# Reading the surface of a HEPN-like nuclease

The surface this binder covers is mostly helical, with a patch of leucines, valines and alanines bordered by charged side chains and short loops. It belongs to a MAE_28990/MAE_18760 family HEPN-like nuclease from Burkholderiales, and the sequence may be just one domain of that protein. The binder, an 82-residue miniprotein, lays two helices against it.

Target: MSKVHTEEEFSTLLDNNLTDRIRELSDLKSAVSDATYATRDVLLKAVVALAYAHWEGFVKFSAQRYFDFITARRLPFKRLNPQFYKNSFLARLNALSASKVSLTARYELIDNILDSKGKTFRSVNKDLIDTGSNLKFSVLQDICSVCGLNSDKFSAEEDFIDRILLKRRNAIAHGDEAEVGIGEVDDVIQRTIGLMRQFKNELENTIYSKGYLSSNVPALERAQG

Starting binder: MDEDEADDRVLRLILRTFRRQLRDYREFGYDDDDDDFDGDDDDDYVDELEKIVRNIFREFLEVRRKLRAEEERRRRRRRRRR

Folding the sequences together gives this model.
């Protein structure tokens, strides 16, 4: 498992990853401006597709590191934000809705929910951060929820995420028409960087404020950050 | 700068981004001992990224092929006049 034991280690991992992505996007912008006229339209599509790839990749990377930080606490669910306890039952709840499940199995799940708050949060189901290769705004909202974040800071970006990035990335992946103008490149890159910075900031803020802990943790323990 | 060199620089940057996504995907949480290959969700991420890179490279190479063919036809015309 990764080494994310402290706030500083978490921030350093995210800073390094984000800095590299920003550099790669800036390099791509410069290189496309120097490209030959005959190939420019193809390479402009790459700007949009790779901006989306950086955005989706950063969300997955940073959310995974956040869960690594939380599990490294070795705390029982009752000491954590209730969201993490809820997350631990999602796979079994999905199985109930997808199949003929006996009454006994349903009662066993309910009993586990009632009785398991003392268990240590040690691992995370990888499917919790499921973008489905389709990180539209509603999926981002779901990811924020499983991380214990609200998504309000992203609401103004729904059209950018869904239409400007994702819809065109999908067209490119399927060989369909996707028109990208040289005049929009800087805006696409800057707004993509802004999205990644905002998601990093939300994770860092919840760590700093101890938002991953239960509200019933004694005030002295919460203040020892 | 040579036209080929400018375009090649962009292609190398595309490949660098592709390698980064794969590295991040694999670095923290992949167990080489995962025999219960159900594989669907994580493979979709890599598969979509590969489609994107493949389609961009294919389209780029087709443009270059057409430009090379046109240049050769112009060379043959010039040789016939002499």
């Amino acid at each position: 498992m990764s080494k994310v034991h402290t706030e500083e280690e978490f921030s350093t991992l995210l800073d390094n990853n984000l800095t590299d992505r920003i550099r790669e996007l800036s390099d791509l912008k410069s290189a496309v401006s120097d490209a030959t006229y005959a190939t420019r339209d193809v390479l402009l599509k790459a700007v949009v597709a790779l901006a989306y790839a950086h955005w989706e990749g950063f969300v997955k990377f940073s959310a995974q590191r956040y869960f690594d930080f939380i599990t490294a606490r070795r705390l029982p669910f009752k000491r954590l934000n209730p969201q993490f306890y809820k997350n631990s039952f999602l796979a079994r709840l999905n199985a109930l809705s997808a199949s003929k499940v006996s009454l006994t199995a349903r009662y066993e799940l309910i009993d586990n929910i009632l009785d398991s708050k003392g268990k240590t949060f040690r691992s995370v189901n990888k499917d919790l951060i499921d973008t489905g290769s389709n990180l539209k705004f509603s999926v981002l909202q779901d990811i924020c929820s499983v991380c214990g974040l609200n998504s309000d800071k992203f609401s103004a970006e729904e059209d950018f995420i869904d239409r400007i990035l994702l819809k065109r990335r999908n067209a490119i992946a399927h060989g369909d028409e996707a028109e990208v103008g040289i005049g929009e490149v800087d805006d696409v890159i800057q707004r993509t960087i802004g999205l990644m910075r905002q998601f990093k900031n939300e994770l860092e803020n919840t760590i700093y404020s101890k938002g991953y802990l239960s509200s019933n943790v004694p005030a002295l323990e919460r203040a020892q950050g | 700068m040579d036209e080929d060199e400018a375009d090649d620089r962009v292609l190398r940057l595309i490949l660098r981004t592709f390698r980064r996504q794969l590295r991040d995907y694999r670095e923290f949480g992949y167990d080489d001992d995962d025999d219960d290959f159900d594989g669907d969700d994580d493979d979709d991420y890599v598969d979509e990224l590969e489609k994107i890179v493949r389609n961009i490279f294919r389209e780029f190479l087709e443009v270059r092929r057409k430009l090379r063919a046109e240049e050769e036809r112009r060379r043959r015309r010039r040789r016939r006049r002499r």

Nothing here has been made or tested, so every structure and binding effect is a prediction. Each round changes the parent, meaning the best design so far.

## The hydrophobic patch and its charged border

Round 1. If K51F, I56F and F60W are made together, the binder is predicted to bind far worse. In the parent, I56 rests against target A46 and I172, F60 against target T39 and L43, and K51 only grazes target A173. The variant has no reliable pose. Bulkier rings may crowd the interface, but no single substitution can be blamed.

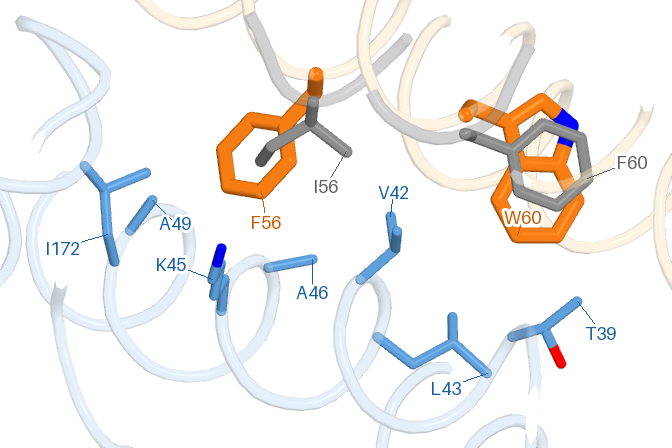
I56F and F60W beside target T39, L43, A46 and I172, with old side chains gray, new ones orange and target residues blue. Throughout, dashed lines are the polar contacts of just the one model drawn; the description keeps to bonds found in a majority of the models.

Round 2. The binder bearing D24K underperforms the parent in the prediction. Binder D24 forms a salt bridge with target R21, hydrogen-bonds to target N17 and touches target F61. Lysine gives these up and pairs with target E24 instead. Reversing the charge finds a new partner, but apparently a poorer arrangement.

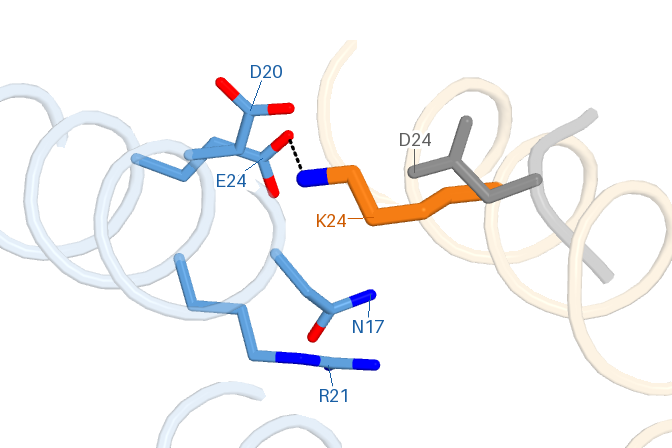
D24K near target N17, D20, R21 and E24, with the old binder laid onto the new pose.

Round 3. For R20K, D44E and F60L together, the model expects binding to fall sharply. The parent's R20 forms salt bridges with target D20 and E24, F60 sits on the hydrophobic patch, and D44 just brushes target S133. The variant cannot be placed with confidence, and this round alone cannot separate the causes.

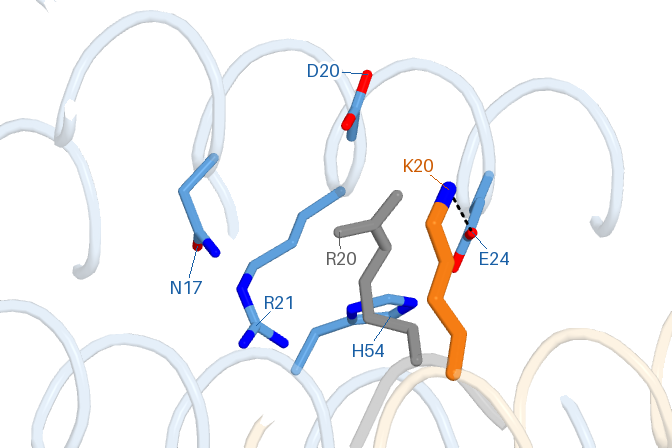
R20K beside target D20, R21 and E24.

Round 4. The F60L variant is scored against the parent, and its predicted binding is judged worse. Leucine still reaches target T39 and L43 and adds V42. On the other helix, though, binder D7 loses its hydrogen bonds to target T36. The phenylalanine ring may help seat both helices.

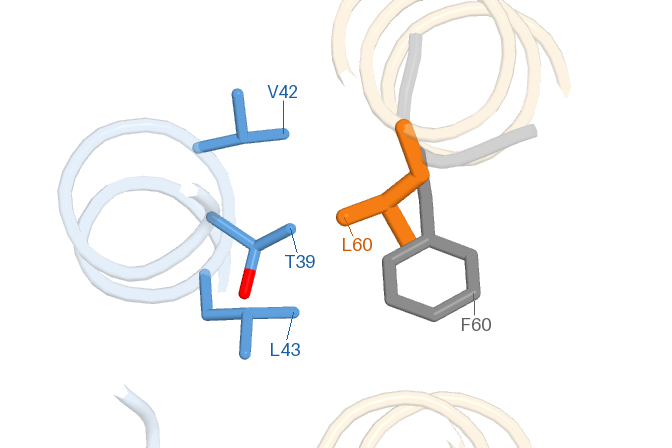
F60L with target T39, V42 and L43.

Round 5. When F60I is introduced, the modelled complex is weaker. Isoleucine touches target V42 and L43 but leaves T39, and binder D7 again lets go of target T36. Both smaller side chains have the same side effect, suggesting that shape matters here as well as hydrophobicity.

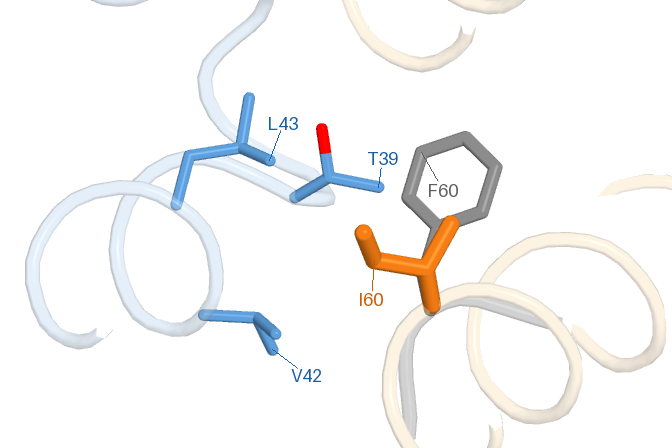
F60I with target T39, V42 and L43.

## Polar contacts along the first helix

Round 6. If E3D and Q21Y are made, the binder is expected to bind worse. Position 3 touches target T36 either way. Binder Q21 hydrogen-bonds to target R21 and H54, whereas tyrosine bonds to the backbone around target A53, H54 and G57. Nearby, binder R20 loses some packing and lies close to the like-charged target R21. The ring may disturb this polar cluster, though E3D could contribute.

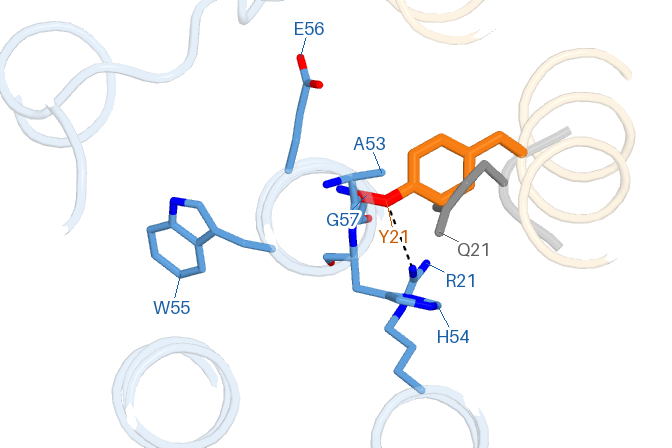
Q21Y among target R21, A53, H54 and G57.

Round 7. The binder bearing R20Q falls far short of the parent in predicted binding. Neutral glutamine cannot replace arginine's salt bridges to target D20 and E24, and no dependable pose emerges. This lone substitution points to R20 as an anchor. It also makes R20K a suspect in round 3, since F60L alone costs less.

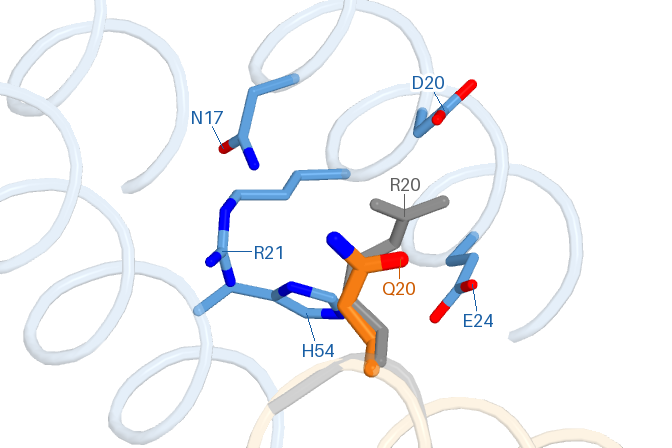
R20Q beside target D20, R21 and E24.

Round 8. For D7S, the model expects binding to fall. Aspartate hydrogen-bonds to target T36, including its backbone, and to target T39. Serine makes no lasting contact, probably because it is too short. Binder E3 picks up a hydrogen bond to target T36, apparently without making up the loss.

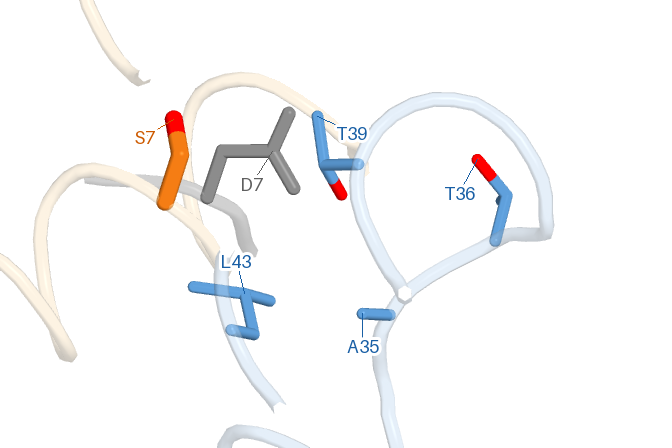
D7S near target T36 and T39.

Round 9. The variant with D7A and I52R is scored against the parent, and its computed binding is judged far worse. Alanine cannot make aspartate's side-chain hydrogen bonds, and arginine brings a positive charge to where I52 lies against target R169 and A173. Either could hurt, and the model finds no convincing pose to settle it. The starting design remains the parent.

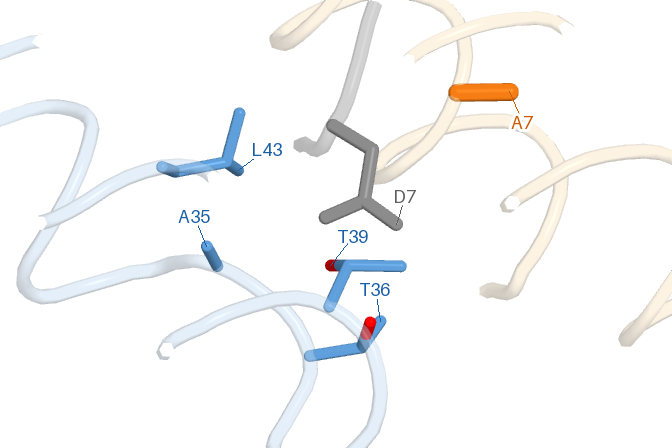
D7A near target T36 and T39, with the variant laid onto the earlier design's pose.

## Around the loops and the first helix

Round 10. When N55Q is introduced, the predicted complex is tighter. Asparagine hydrogen-bonds to the backbone of target I172 and A173, while the longer glutamine lies against target G175. Its reach may suit the end of this target helix, although the contacts do not clearly explain why giving up hydrogen bonds helps. N55Q joins the parent.

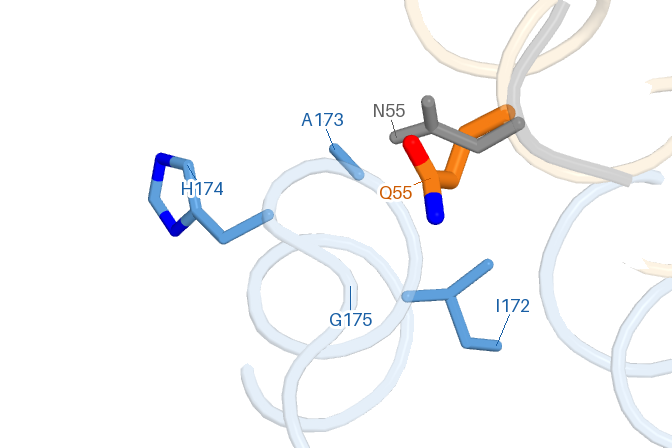
N55Q beside target I172, A173, H174 and G175.

Round 11. If G39S is made, the binder is predicted to bind about equally well. Neither residue at this binder loop position keeps contact with the target. A hydrogen bond appears between binder K51 and target H174 without evident benefit, and the parent keeps its glycine.

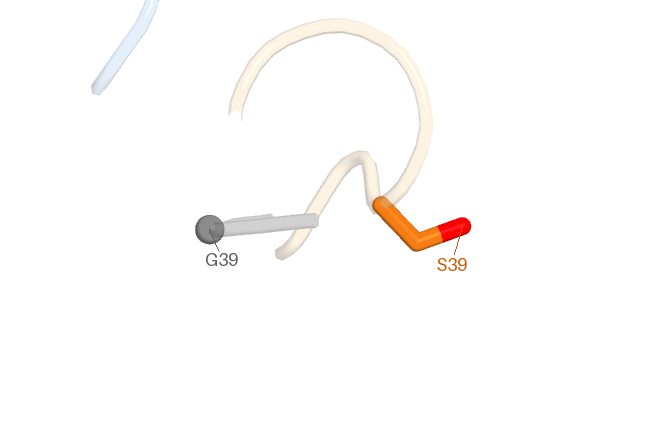
G39S, with the old binder laid onto the new pose and no target residue close enough to draw.

Round 12. The binder bearing A6R, T17A and R79G outperforms the parent in the prediction. Where A6 simply touches target D34, arginine hydrogen-bonds to its backbone. T17A gives up a hydrogen bond to target H54, keeps contact with target L50 and touches target E24. Position 79 stays clear of the interface.

The pose also shifts, bringing binder L11 and I14 onto target L43, and binder F18 onto target L50. A smaller residue at 17 may let the helix settle differently, but the credit belongs to the set. All three are carried forward.

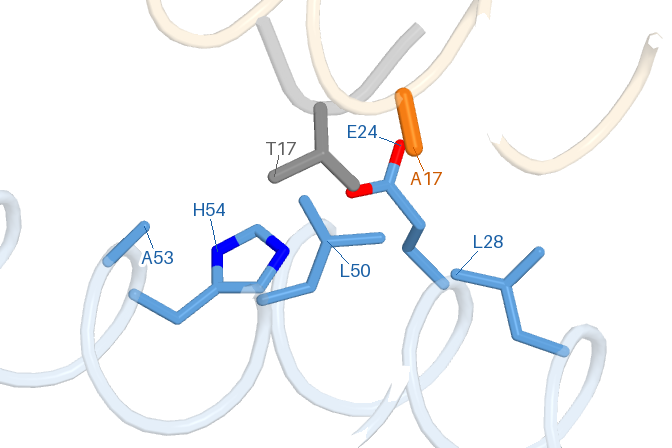
T17A among target E24, L50 and H54.

Round 13. For I14V with R64M, the model expects a steep fall in binding. Binder I14 sits against target L43 and A46, whereas valine only skims the patch. Position 64 goes from no stable contact to grazing target T39, and binder R6 loses its bond to target D34. Underfilling the patch is a plausible cause, though R64M is not ruled out.

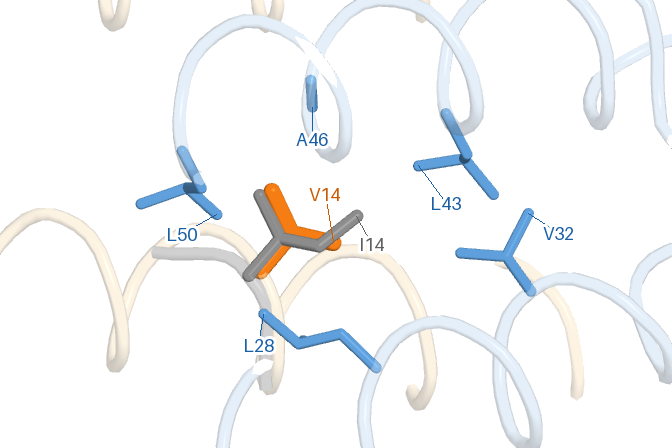
I14V facing target L28, V32, L43, A46 and L50.

## The connecting loop and its neighbors

Round 14. The D32N variant is scored against the parent, and its predicted binding is judged roughly equivalent. Aspartate just brushes target K126, while asparagine hydrogen-bonds to the backbone of target V124. An exposed bond like this may gain little over bonding to water. The parent keeps D32.

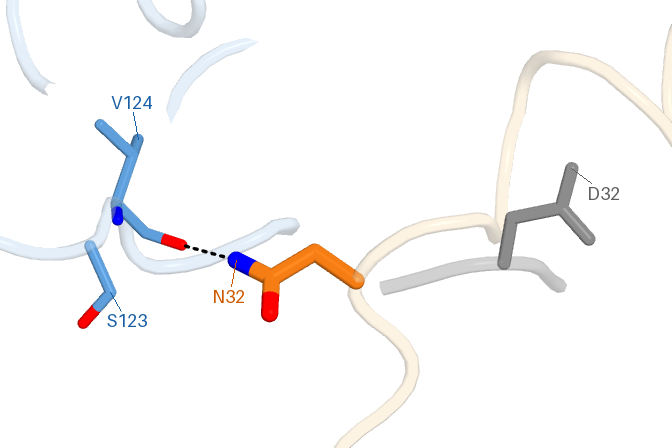
D32N near target S123 and V124, with the old binder laid onto the new pose.

Round 15. When F37R and I52M are introduced, the modelled complex is weaker. Binder F37 only grazes target K126, and arginine makes no lasting contact. Methionine touches the same target residues as I52: A49, R169 and A173. Elsewhere, binder R6 loses its bond to target D34, and binder I56 leaves target V42. The local contacts explain little, and neither substitution is kept.

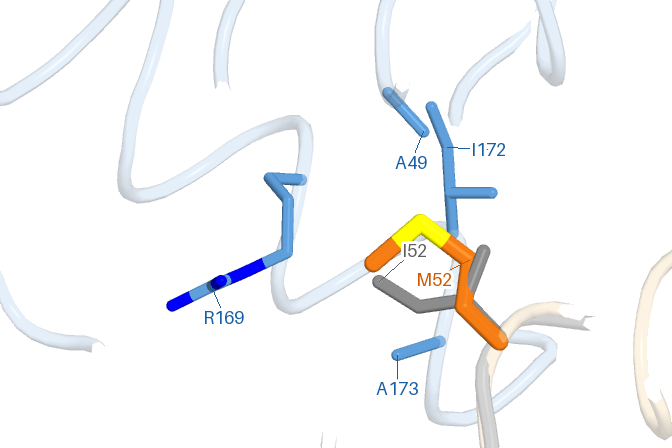
I52M against target A49, R169 and A173.

Round 16. If F28L and E48M are made, the binder is predicted to bind better. Binder F28 touches only target F61, while leucine also reaches target K60 and Q64 and makes a backbone hydrogen bond to Q64. Position 48 moves from target S133 to R169, where methionine may suit the arginine's hydrocarbon stem. Binder Y30 also gains contacts with target K126 and D130. Both substitutions are kept, with their separate contributions unknown.

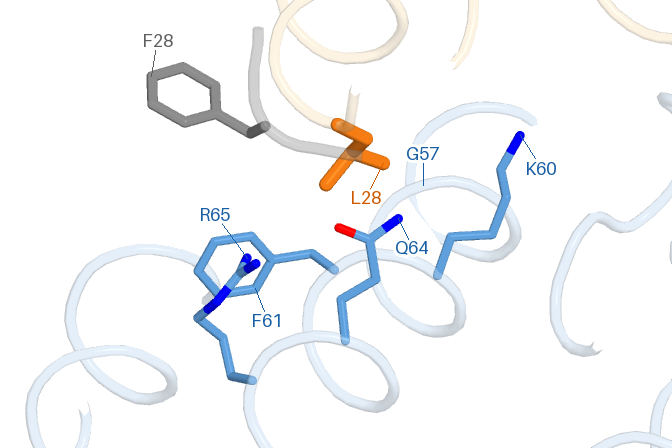
F28L beside target K60, F61 and Q64.

## What this target wants

The best design overall comes from round 16 and carries A6R, T17A, F28L, E48M, N55Q and R79G. It is predicted to bind far better than the start, with a confidently modelled interface.

Final binder: MDEDERDDRVLRLILRAFRRQLRDYRELGYDDDDDDFDGDDDDDYVDMLEKIVRQIFREFLEVRRKLRAEEERRRRRRGRRR

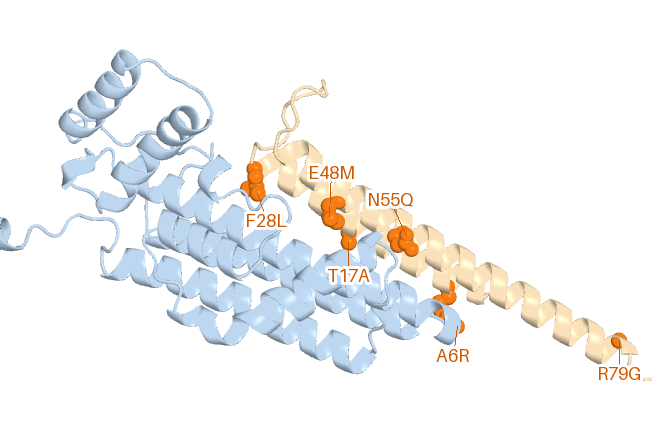
The final complex, with the target pale blue, the binder pale orange and side chains that differ from the start as orange spheres.

The predictions favor a well-fitted hydrophobic center. Binder V10, L11, I14, F18, I56 and F60 cover the patch around target L43, A46 and L50, while I52 lies against target R169 and A173. Phenylalanine is preferred at 60 over leucine or isoleucine.

At the border, they favor arginine at binder position 20 facing target E24, aspartate at 7 for target T36 and T39, and glutamine at 55 beside target G175. Binder Q21 and E59 keep their polar links to target H54 and K45. R6 with A17, and L28 with M48, are supported only within the sets in which they arrive.

The predictions argue against neutralizing binder R20, reversing the charge of D24 or shortening D7. Less certainly, they discourage shrinking I14, replacing I52 or adding bulky rings at 21, 56 and 60. Small changes at binder loop positions 32 and 39 are expected to make little difference.